The target was the peptidoglycan-associated lipoprotein of Ferrovum. Its binding site was a mostly helical surface, bordered by a loop and a strand.

Target sequence: MKKLMLALAMTGALAACSSTPTPAPTADTGSKTEAANTNTAAEALFPAKGVGGALGQRSVYYDFDKFAVKEQYAPIVNAHSNFLTSHKAAHVTLQGNCDERGSREYNLALGQRRADSVKKLMMASGVSANQIDTISFGKEKPRNPGHNKAAWAENRRTDIVYRGE

Starting minibinder, 70 residues: YKEQLAEVQRQFAANRQQMAEAVKDDDATGEPEPSPAEERRFKALAKEYKRLYPLLKKYQRLVAEEEARQ

Modelled complex:
Amino acid sequence: MKKLMLALAMTGALAACSSTPTPAPTADTGSKTEAANTNTAAEALFPAKGVGGALGQRSVYYDFDKFAVKEQYAPIVNAHSNFLTSHKAAHVTLQGNCDERGSREYNLALGQRRADSVKKLMMASGVSANQIDTISFGKEKPRNPGHNKAAWAENRRTDIVYRGE
Amino acid sequence: YKEQLAEVQRQFAANRQQMAEAVKDDDATGEPEPSPAEERRFKALAKEYKRLYPLLKKYQRLVAEEEARQ
């Protein structure tokens, strides 16, 4: 006698994926742009230029020597994940970056770990691995070449870069 | 060129996975520098990354050019 069957039956209301009639259940985040309207979703390769909100943000940032994506950046990752699941032709490269401290070799690995952390979150949101690539620049391509805390904070990041953009 | 691209893709994916796994969770918070063994591992992985990334870009371009000719 398997109690699993009873639990599956009880989730029938939630499992009504026929409720797919909610193709835009929460369109009030970045979707205010209406750029992701169903008419254009399948053909877009990247978010509309000038889109605001989380979808308009293209970087997430890290504390020193950390690779975990901080909770405050989850909305950004989620917005791009939703775009990617809605646009199967779209493809991103996640580019991991570090500040200048530490060896070039360690920072190359840290940058890769940072990019992979974002990829893991996107895949957990349903994005196919085929739509995501990850690379690392380590400390070799700083956004801000300064030698101060503000510059370093800008350089500790993963950039979300769409193909074709 | 497709076979060469696929082999480079496989090697680069393995290299990147090993690099990411070599970075430990909590080592960075107030942590001492990597041991000499860890430094050698990062150097070896970085050397392979620097060899494979240009090859990947090369074969991606060559395959794209060949497909465009057909």
């Amino acid at each position: 006698m398997k109690k699993l069957m009873l639990a599956l039956a009880m989730t029938g209301a939630l499992a009504a994926c026929s409720s797919t009639p909610t193709p835009a259940p929460t369109a009030d985040t970045g979707s205010k742009t209406e750029a992701a309207n169903t008419n254009t979703a399948a053909e877009a390769l990247f978010p509309a230029k000038g889109v605001g909100g989380a979808l308009g943000q293209r970087s997430v940032y890290y504390d020193f020597d950390k690779f975990a994506v901080k909770e405050q950046y989850a909305p950004i990752v989620n917005a791009h994940s939703n775009f990617l699941t809605s646009h199967k032709a779209a493809h991103v490269t996640l580019q991991g970056n570090c500040d200048e401290r530490g060896s070039r070799e360690y920072n190359l690995a840290l940058g890769q770990r940072r990019a992979d952390s974002v990829k893991k979150l996107m895949m957990a949101s349903g994005v196919s691995a085929n739509q995501i690539d990850t690379i690392s620049f380590g400390k070799e391509k700083p956004r801000n070449p300064g030698h101060n805390k503000a510059a370093w904070a800008e350089n500790r990041r993963t950039d979300i870069v769409y193909r074709g953009e | 060129y497709k076979e060469q691209l696929a082999e480079v893709q496989r090697q680069f994916a393995a290299n990147r996975q090993q690099m990411a796994e070599a970075v430990k969770d909590d080592d960075a918070t107030g942590e001492p520098e990597p041991s000499p063994a860890e430094e050698r591992r990062f150097k070896a992985l970085a050397k392979e990354y620097k060899r494979l990334y240009p090859l990947l870009k090369k074969y991606q371009r060559l395959v794209a050019e060949e497909e465009a000719r057909q």

The site comprised the target's helical stretch from Glu105 to Lys120, loop residues Asp65 and Phe67, and the strand from Asp133 to Ser136. The binder faced it with helices 1 and 2.

All structures and outcomes were computed, not measured, with each edit judged by comparing modelled interfaces. Every round tested a variant against the template, meaning the best design up to that point.

## Round 1: K24D

Lys24, in binder helix 1, only grazed the target's Phe67. Replacing it with aspartate was favored by the calculation, and K24D entered the template. Asp24 lay against the target's Arg113 and formed a salt bridge with it. The binder also shifted, bringing its Asp27 onto Phe67 and losing the backbone hydrogen bond from its Ala20 to Arg113. The gain probably came from placing a negative charge beside the arginine, where a positive one had been.

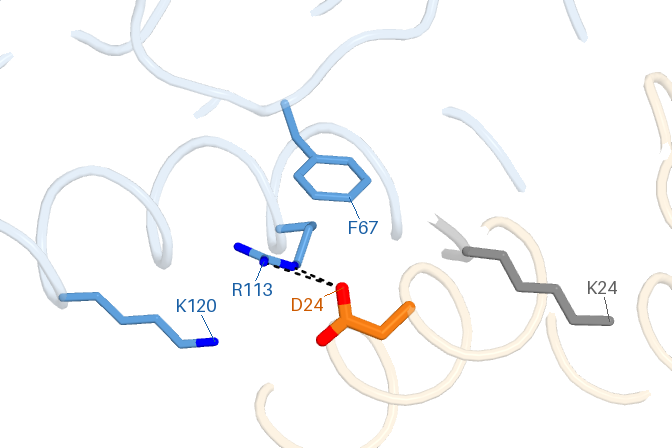
K24D near target Phe67, Arg113 and Lys120, with the old side chain in gray, the new one in orange and target residues in blue. Here and below, any dashes link polar atoms that lie close in one sampled model; the text counts only contacts that most of the models share.

## Round 2: K50I

Isoleucine replaced Lys50, a residue of binder helix 2 with no persistent target contact. Predicted affinity decreased sharply, and the model could not place the binder reliably. The contacts did not explain this result.

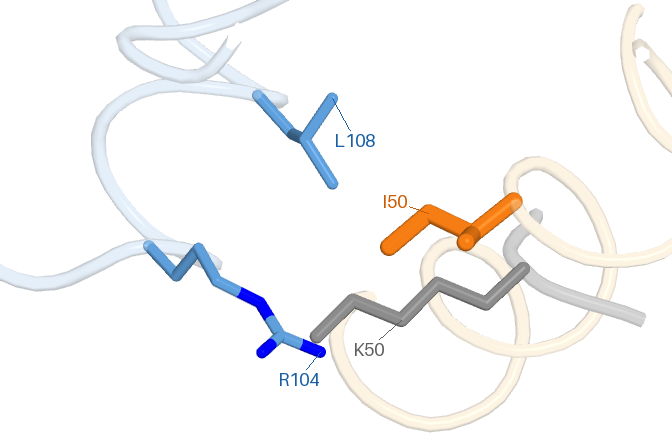
K50I, with target residues Arg104 and Leu108.

## Round 3: Y49K

The binder's Tyr49, in helix 2, rested on target Leu108 and Ser136 and hydrogen-bonded to the Ser136 backbone. With lysine there, the design was far less likely to bind, by the model, and had no dependable bound arrangement. A flexible, charged chain was presumably a poor substitute for a ring that both covered the leucine and positioned a hydroxyl.

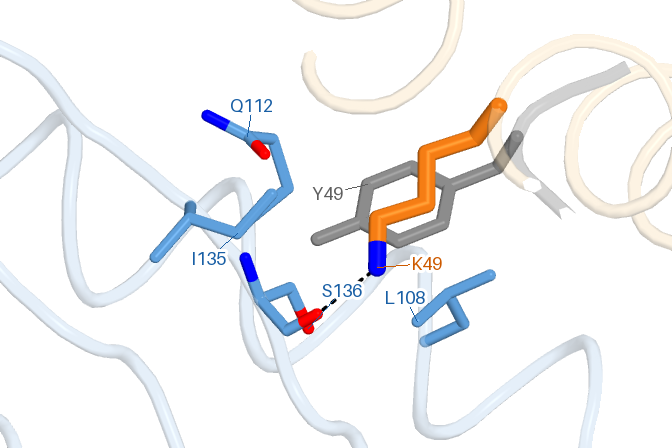
Y49K beside the target's Leu108, Gln112, Ile135 and Ser136.

## Round 4: D24N

This edit exchanged the binder's Asp24, salt-bridged to target Arg113, for its neutral amide counterpart. The calculation disfavored it. Asn24 made only glancing contact with target Phe67, and the binder moved so that its Asp27 left that ring. Because the two side chains are similar in size, the comparison suggested that charge was what made aspartate useful.

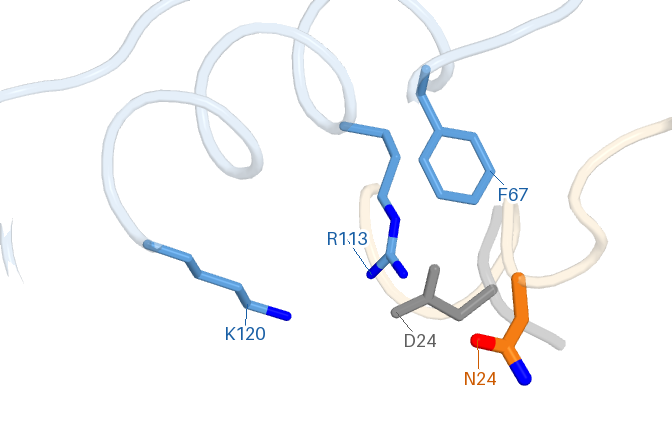
D24N, shown with Phe67, Arg113 and Lys120 of the target.

## Round 5: A46I

Ala46, in binder helix 2, sat against the target's Glu105. Isoleucine at this position was strongly disfavored by the calculation, leaving the binder's placement uncertain. The larger, branched side chain may not have fitted where a methyl group had allowed a close approach.

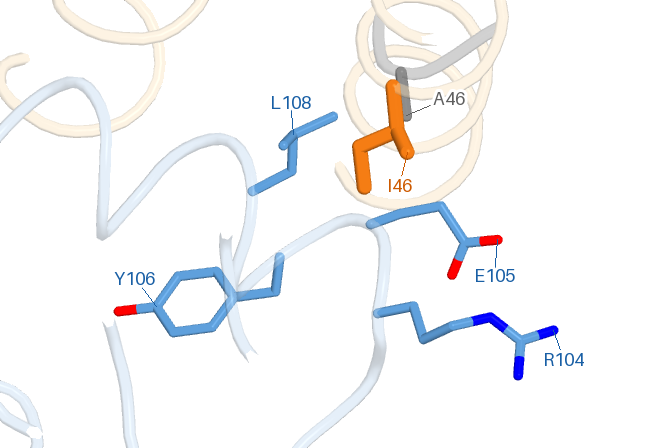
A46I overlaid on the template's pose, near target Arg104, Glu105, Tyr106 and Leu108.

## Round 6: F12M

Methionine took the place of Phe12, which lay in binder helix 1 and just brushed the target's Ile135. A large decrease in predicted affinity followed, with no trustworthy complex. So light a contact hardly accounted for the loss, although the ring may have supported the binder's own fold.

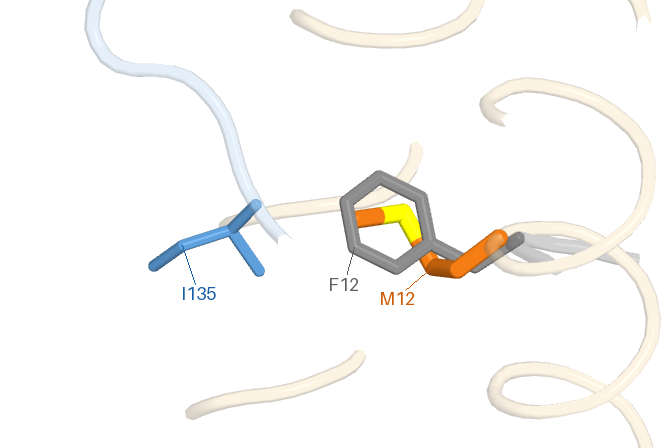
F12M superimposed on the template's pose, beside target Ile135.

## Round 7: V23F

The binder's Val23, in helix 1, was nestled among target Phe67, Ala109, Leu110 and Arg113. Changing it to phenylalanine made binding much less likely, by the model, and no clear binding mode emerged. This largely nonpolar patch probably had room for valine but not for an aromatic ring.

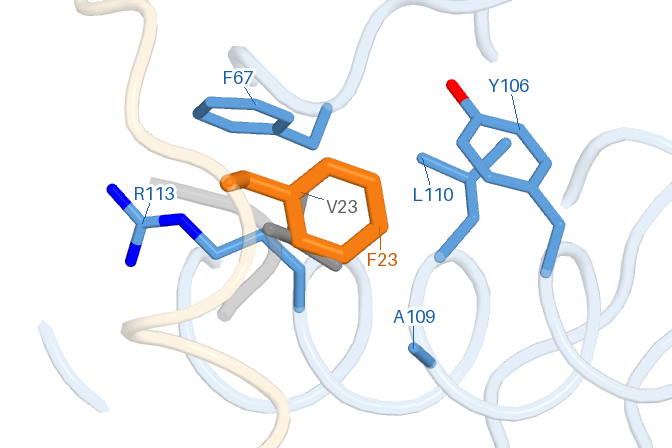
V23F among the target's Phe67, Tyr106, Ala109, Leu110 and Arg113.

## Round 8: A46V

The binder's Ala46, in contact with target Glu105, was changed to valine. Predicted affinity fell steeply, and the bound structure was unreliable. Valine is smaller than isoleucine but also branches next to the backbone, so crowding and a weaker preference for helix were both plausible causes.

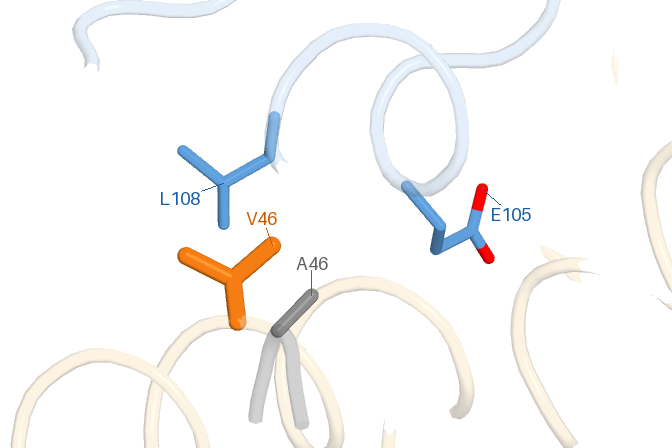
A46V next to target Glu105 and Leu108.

## Round 9: R16Y

Arg16, in binder helix 1, lay along the target's Gln112, formed a salt bridge with Asp133 and hydrogen-bonded to the Thr134 backbone. The calculation heavily disfavored tyrosine in its place and gave no convincing docked position. Tyrosine lacks arginine's charge and its array of hydrogen-bond donors, which likely cost the binder its hold on this part of the strand.

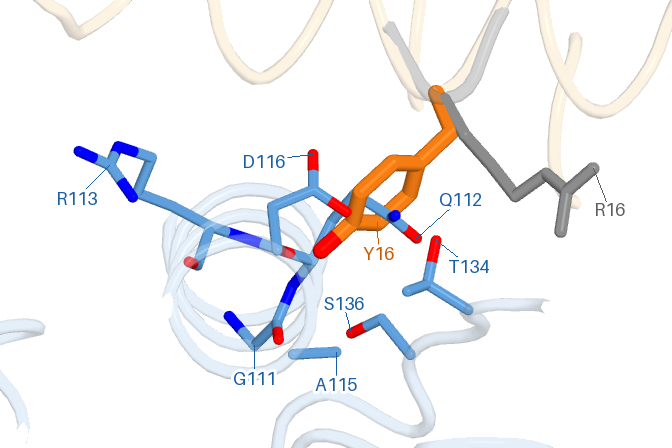
R16Y laid over the template's pose, with target residues including Gln112, Asp116 and Thr134.

## Round 10: A46S

Serine added a hydroxyl to the binder's Ala46, opposite target Glu105. By the model, this variant was far less likely to bind, and its orientation was unresolved. Bulk alone seemed insufficient to explain so small an edit. Together with isoleucine and valine, it suggested a position suited to alanine's combination of small size, nonpolar surface and strong helix preference.

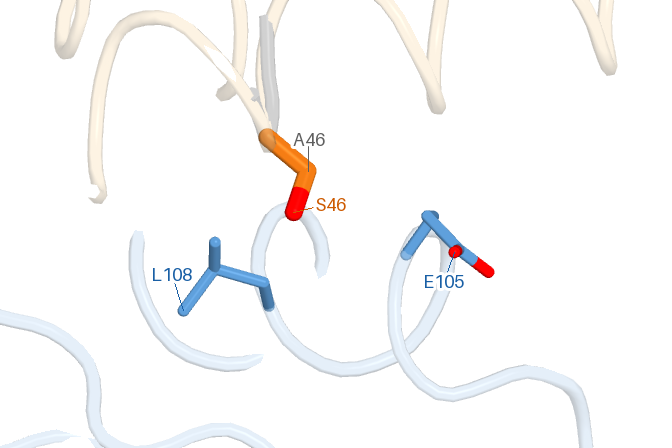
A46S, with the target's Glu105 and Leu108.

## Round 11: P34M

Pro34, in a binder loop, made marginal contact with the target's Tyr106. Substituting methionine greatly decreased predicted affinity and left no well-defined complex. The contact offered little explanation, but proline restricts the backbone and may have helped the loop keep the helices aligned.

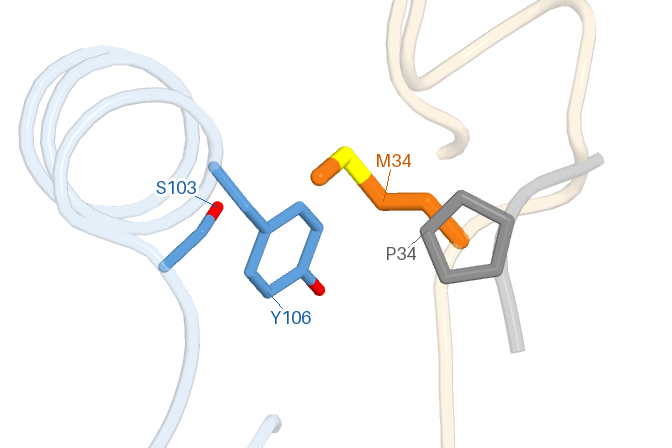
P34M overlaid on the template's pose, near target Ser103 and Tyr106.

## Round 12: Y49E

Glutamate replaced the binder's Tyr49, which touched target Leu108 and Ser136 and bonded to the latter's backbone. The edit was strongly disfavored by the calculation, and no new contacts could be assigned with confidence. A shorter, charged side chain probably could neither cover the leucine nor reproduce the hydrogen bond.

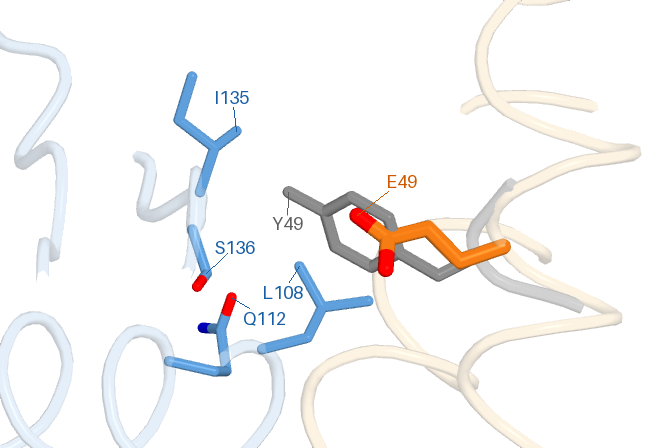
Y49E placed on the template's pose, with target Leu108, Gln112, Ile135 and Ser136.

## Round 13: R16F

The binder's Arg16, which engaged target Gln112, Asp133 and Thr134, became phenylalanine. The model rated binding far less likely and did not settle on a placement. A phenyl ring offers neither a salt bridge nor a conventional hydrogen bond. As with tyrosine, aromatic bulk appeared to be no substitute for arginine's polar interactions.

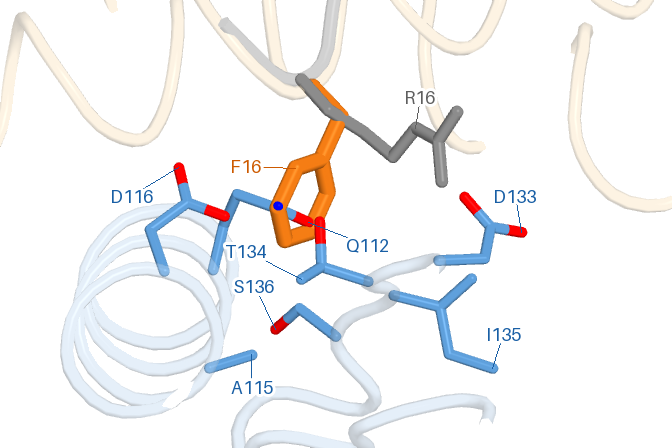
R16F superimposed on the template's pose, near target Gln112 and the strand from Asp133 to Ser136.

## Round 14: M19V

Met19 extended from binder helix 1 across the target's Leu108, Ala109 and Gln112. Shortening it to valine brought a large drop in predicted affinity, and the modelled complex became doubtful. Valine is also hydrophobic, so methionine's reach and flexibility were probably what suited this surface.

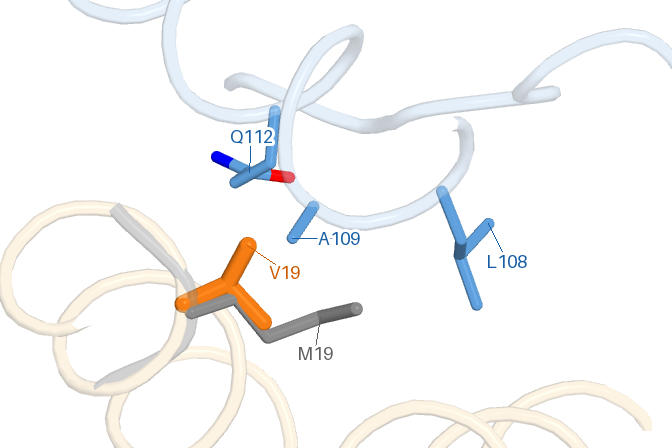
M19V laid over the template's pose, beside target Leu108, Ala109 and Gln112.

## Round 15: D27H

Histidine was substituted for Asp27, which rested on the target's Phe67 from binder helix 1. Predicted affinity increased, and D27H joined K24D in the template. In a shifted pose, His27 lay against target Asp65 and Phe67 and hydrogen-bonded to both the side chain and the backbone of Asp65. The edit plausibly helped by removing a negative charge near that acid while supplying a donor and a ring to meet Phe67.

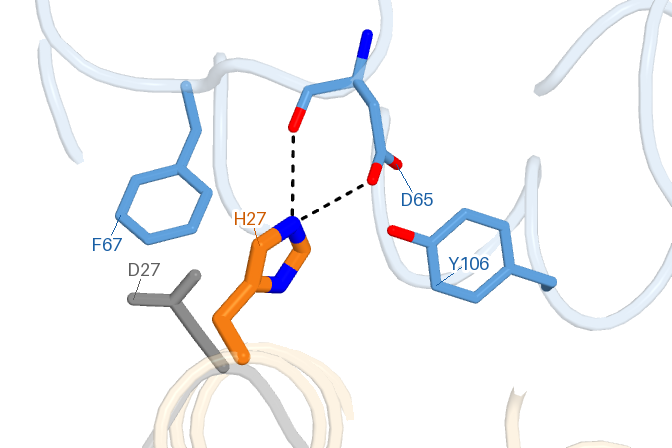
D27H with Asp65, Phe67 and Tyr106 of the target.

## Round 16: R16H

This edit put histidine in place of the binder's Arg16, the partner of target Gln112, Asp133 and Thr134. It was disfavored by the calculation, though not heavily as tyrosine and phenylalanine had been. His16 stayed against Gln112 and hydrogen-bonded to it and to Thr134, but the Asp133 salt bridge was gone, as was the contact between binder Ala20 and target Arg113. Hydrogen bonding seemed to preserve part of arginine's role, with length and charge needed for the rest.

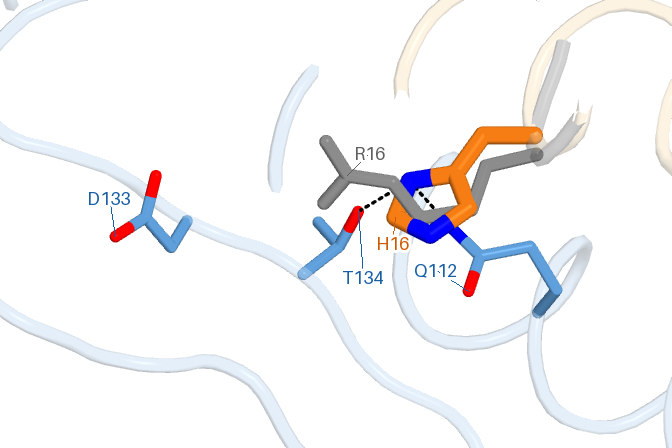
R16H beside target Gln112, Asp133 and Thr134.

## Round 17: Y49A

The binder's Tyr49, lying on target Leu108 and bonded to the Ser136 backbone, was trimmed to alanine. The design became much less likely to bind, by the model, with no reliable fit to the target. Since alanine introduced no charge, loss of the ring and its hydroxyl was the simplest explanation covering lysine, glutamate and alanine alike.

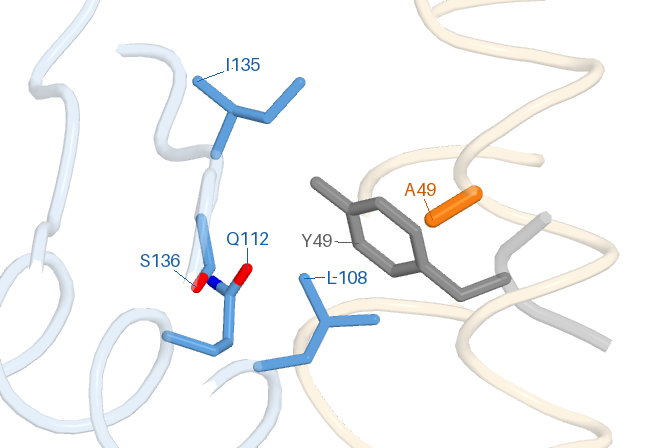
Y49A near the target's Leu108, Gln112, Ile135 and Ser136.

## Round 18: D26G

Asp26, in binder helix 1, only skimmed the target's Tyr106. With glycine there, predicted affinity decreased greatly and the binder's position was poorly defined. The faint contact did not explain the effect; glycine's flexibility may have loosened the helix around binder residues 23, 24 and 27.

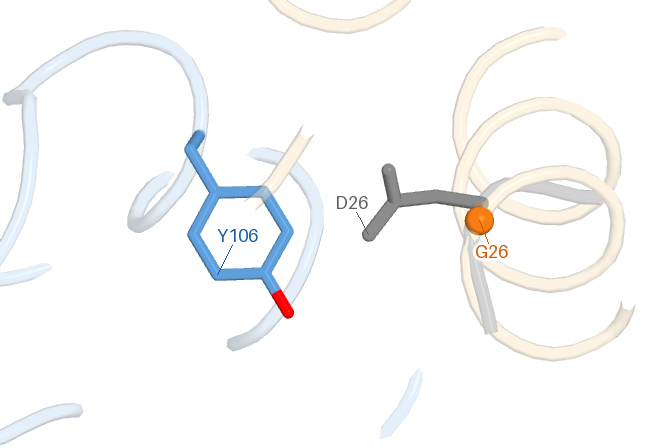
D26G overlaid on the template's pose, next to target Tyr106.

## Round 19: A20V

Valine replaced Ala20, which touched the target's Arg113 from binder helix 1. The calculation favored the edit, and it was kept. Val20 retained that contact and also reached target Gln112 and Asp116. Its extra methyl groups probably filled spare room against the carbon portions of these polar side chains.

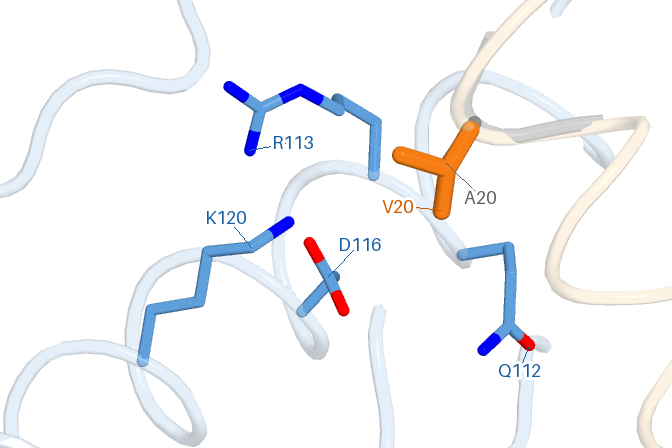
A20V among target Gln112, Arg113, Asp116 and Lys120.

## The best design

The highest-ranked variant was A20V+K24D+D27H. Its predicted affinity was far above that of the starting design, and its interface was modelled with confidence. In this complex, the binder's His27 still lay against target Asp65 and Phe67 but hydrogen-bonded to Tyr106, so its packing was more consistent than its choice of bonding partner.

Its sequence: YKEQLAEVQRQFAANRQQMVEAVDDDHATGEPEPSPAEERRFKALAKEYKRLYPLLKKYQRLVAEEEARQ

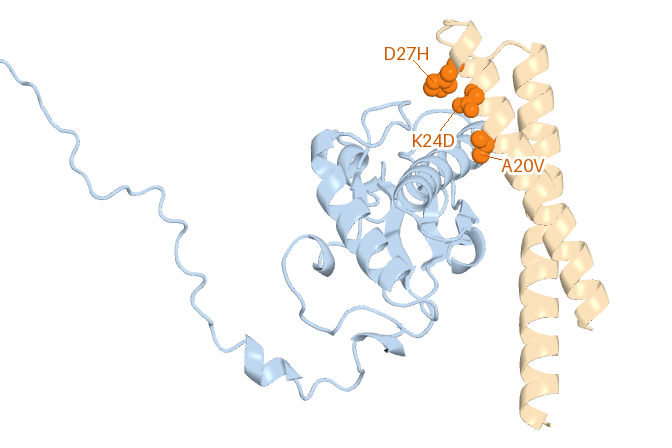
The whole complex, with the target in pale blue, the binder in pale orange and the side chains of A20V+K24D+D27H as orange spheres.

## What the predictions favored

Over the target's helix and neighboring loop, the predictions favored nonpolar binder side chains of closely matched size. These were a long Met19 across Leu108, Ala109 and Gln112, a compact Val23 among Phe67, Ala109 and Leu110, and Val20 against Gln112, Arg113 and Asp116. Opposite the target's Glu105, alanine was preferred at position 46 over every alternative tried.

Around that center, they favored complementary polar groups: a long, positive Arg16 for the target's Asp133 and Thr134 backbone, a negative Asp24 for its Arg113, and a hydrogen-bonding ring, His27, for its Asp65 and Phe67. The binder's Tyr49 linked the target's helix and strand through Leu108 and Ser136. Binder residues Phe42, Lys43 and Tyr53 also sat in the interface but were never varied, so their preferences remained untested.

The changes to avoid, by the model, were aromatic bulk at binder position 23, enlargement at 46, shortening at 19, loss of charge at 16 or 24, and removal of the ring at 49. The predictions also favored retaining the binder's Phe12, Asp26, Pro34 and Lys50. Each had little or no contact with the target, yet the one edit tried at each sharply decreased predicted affinity.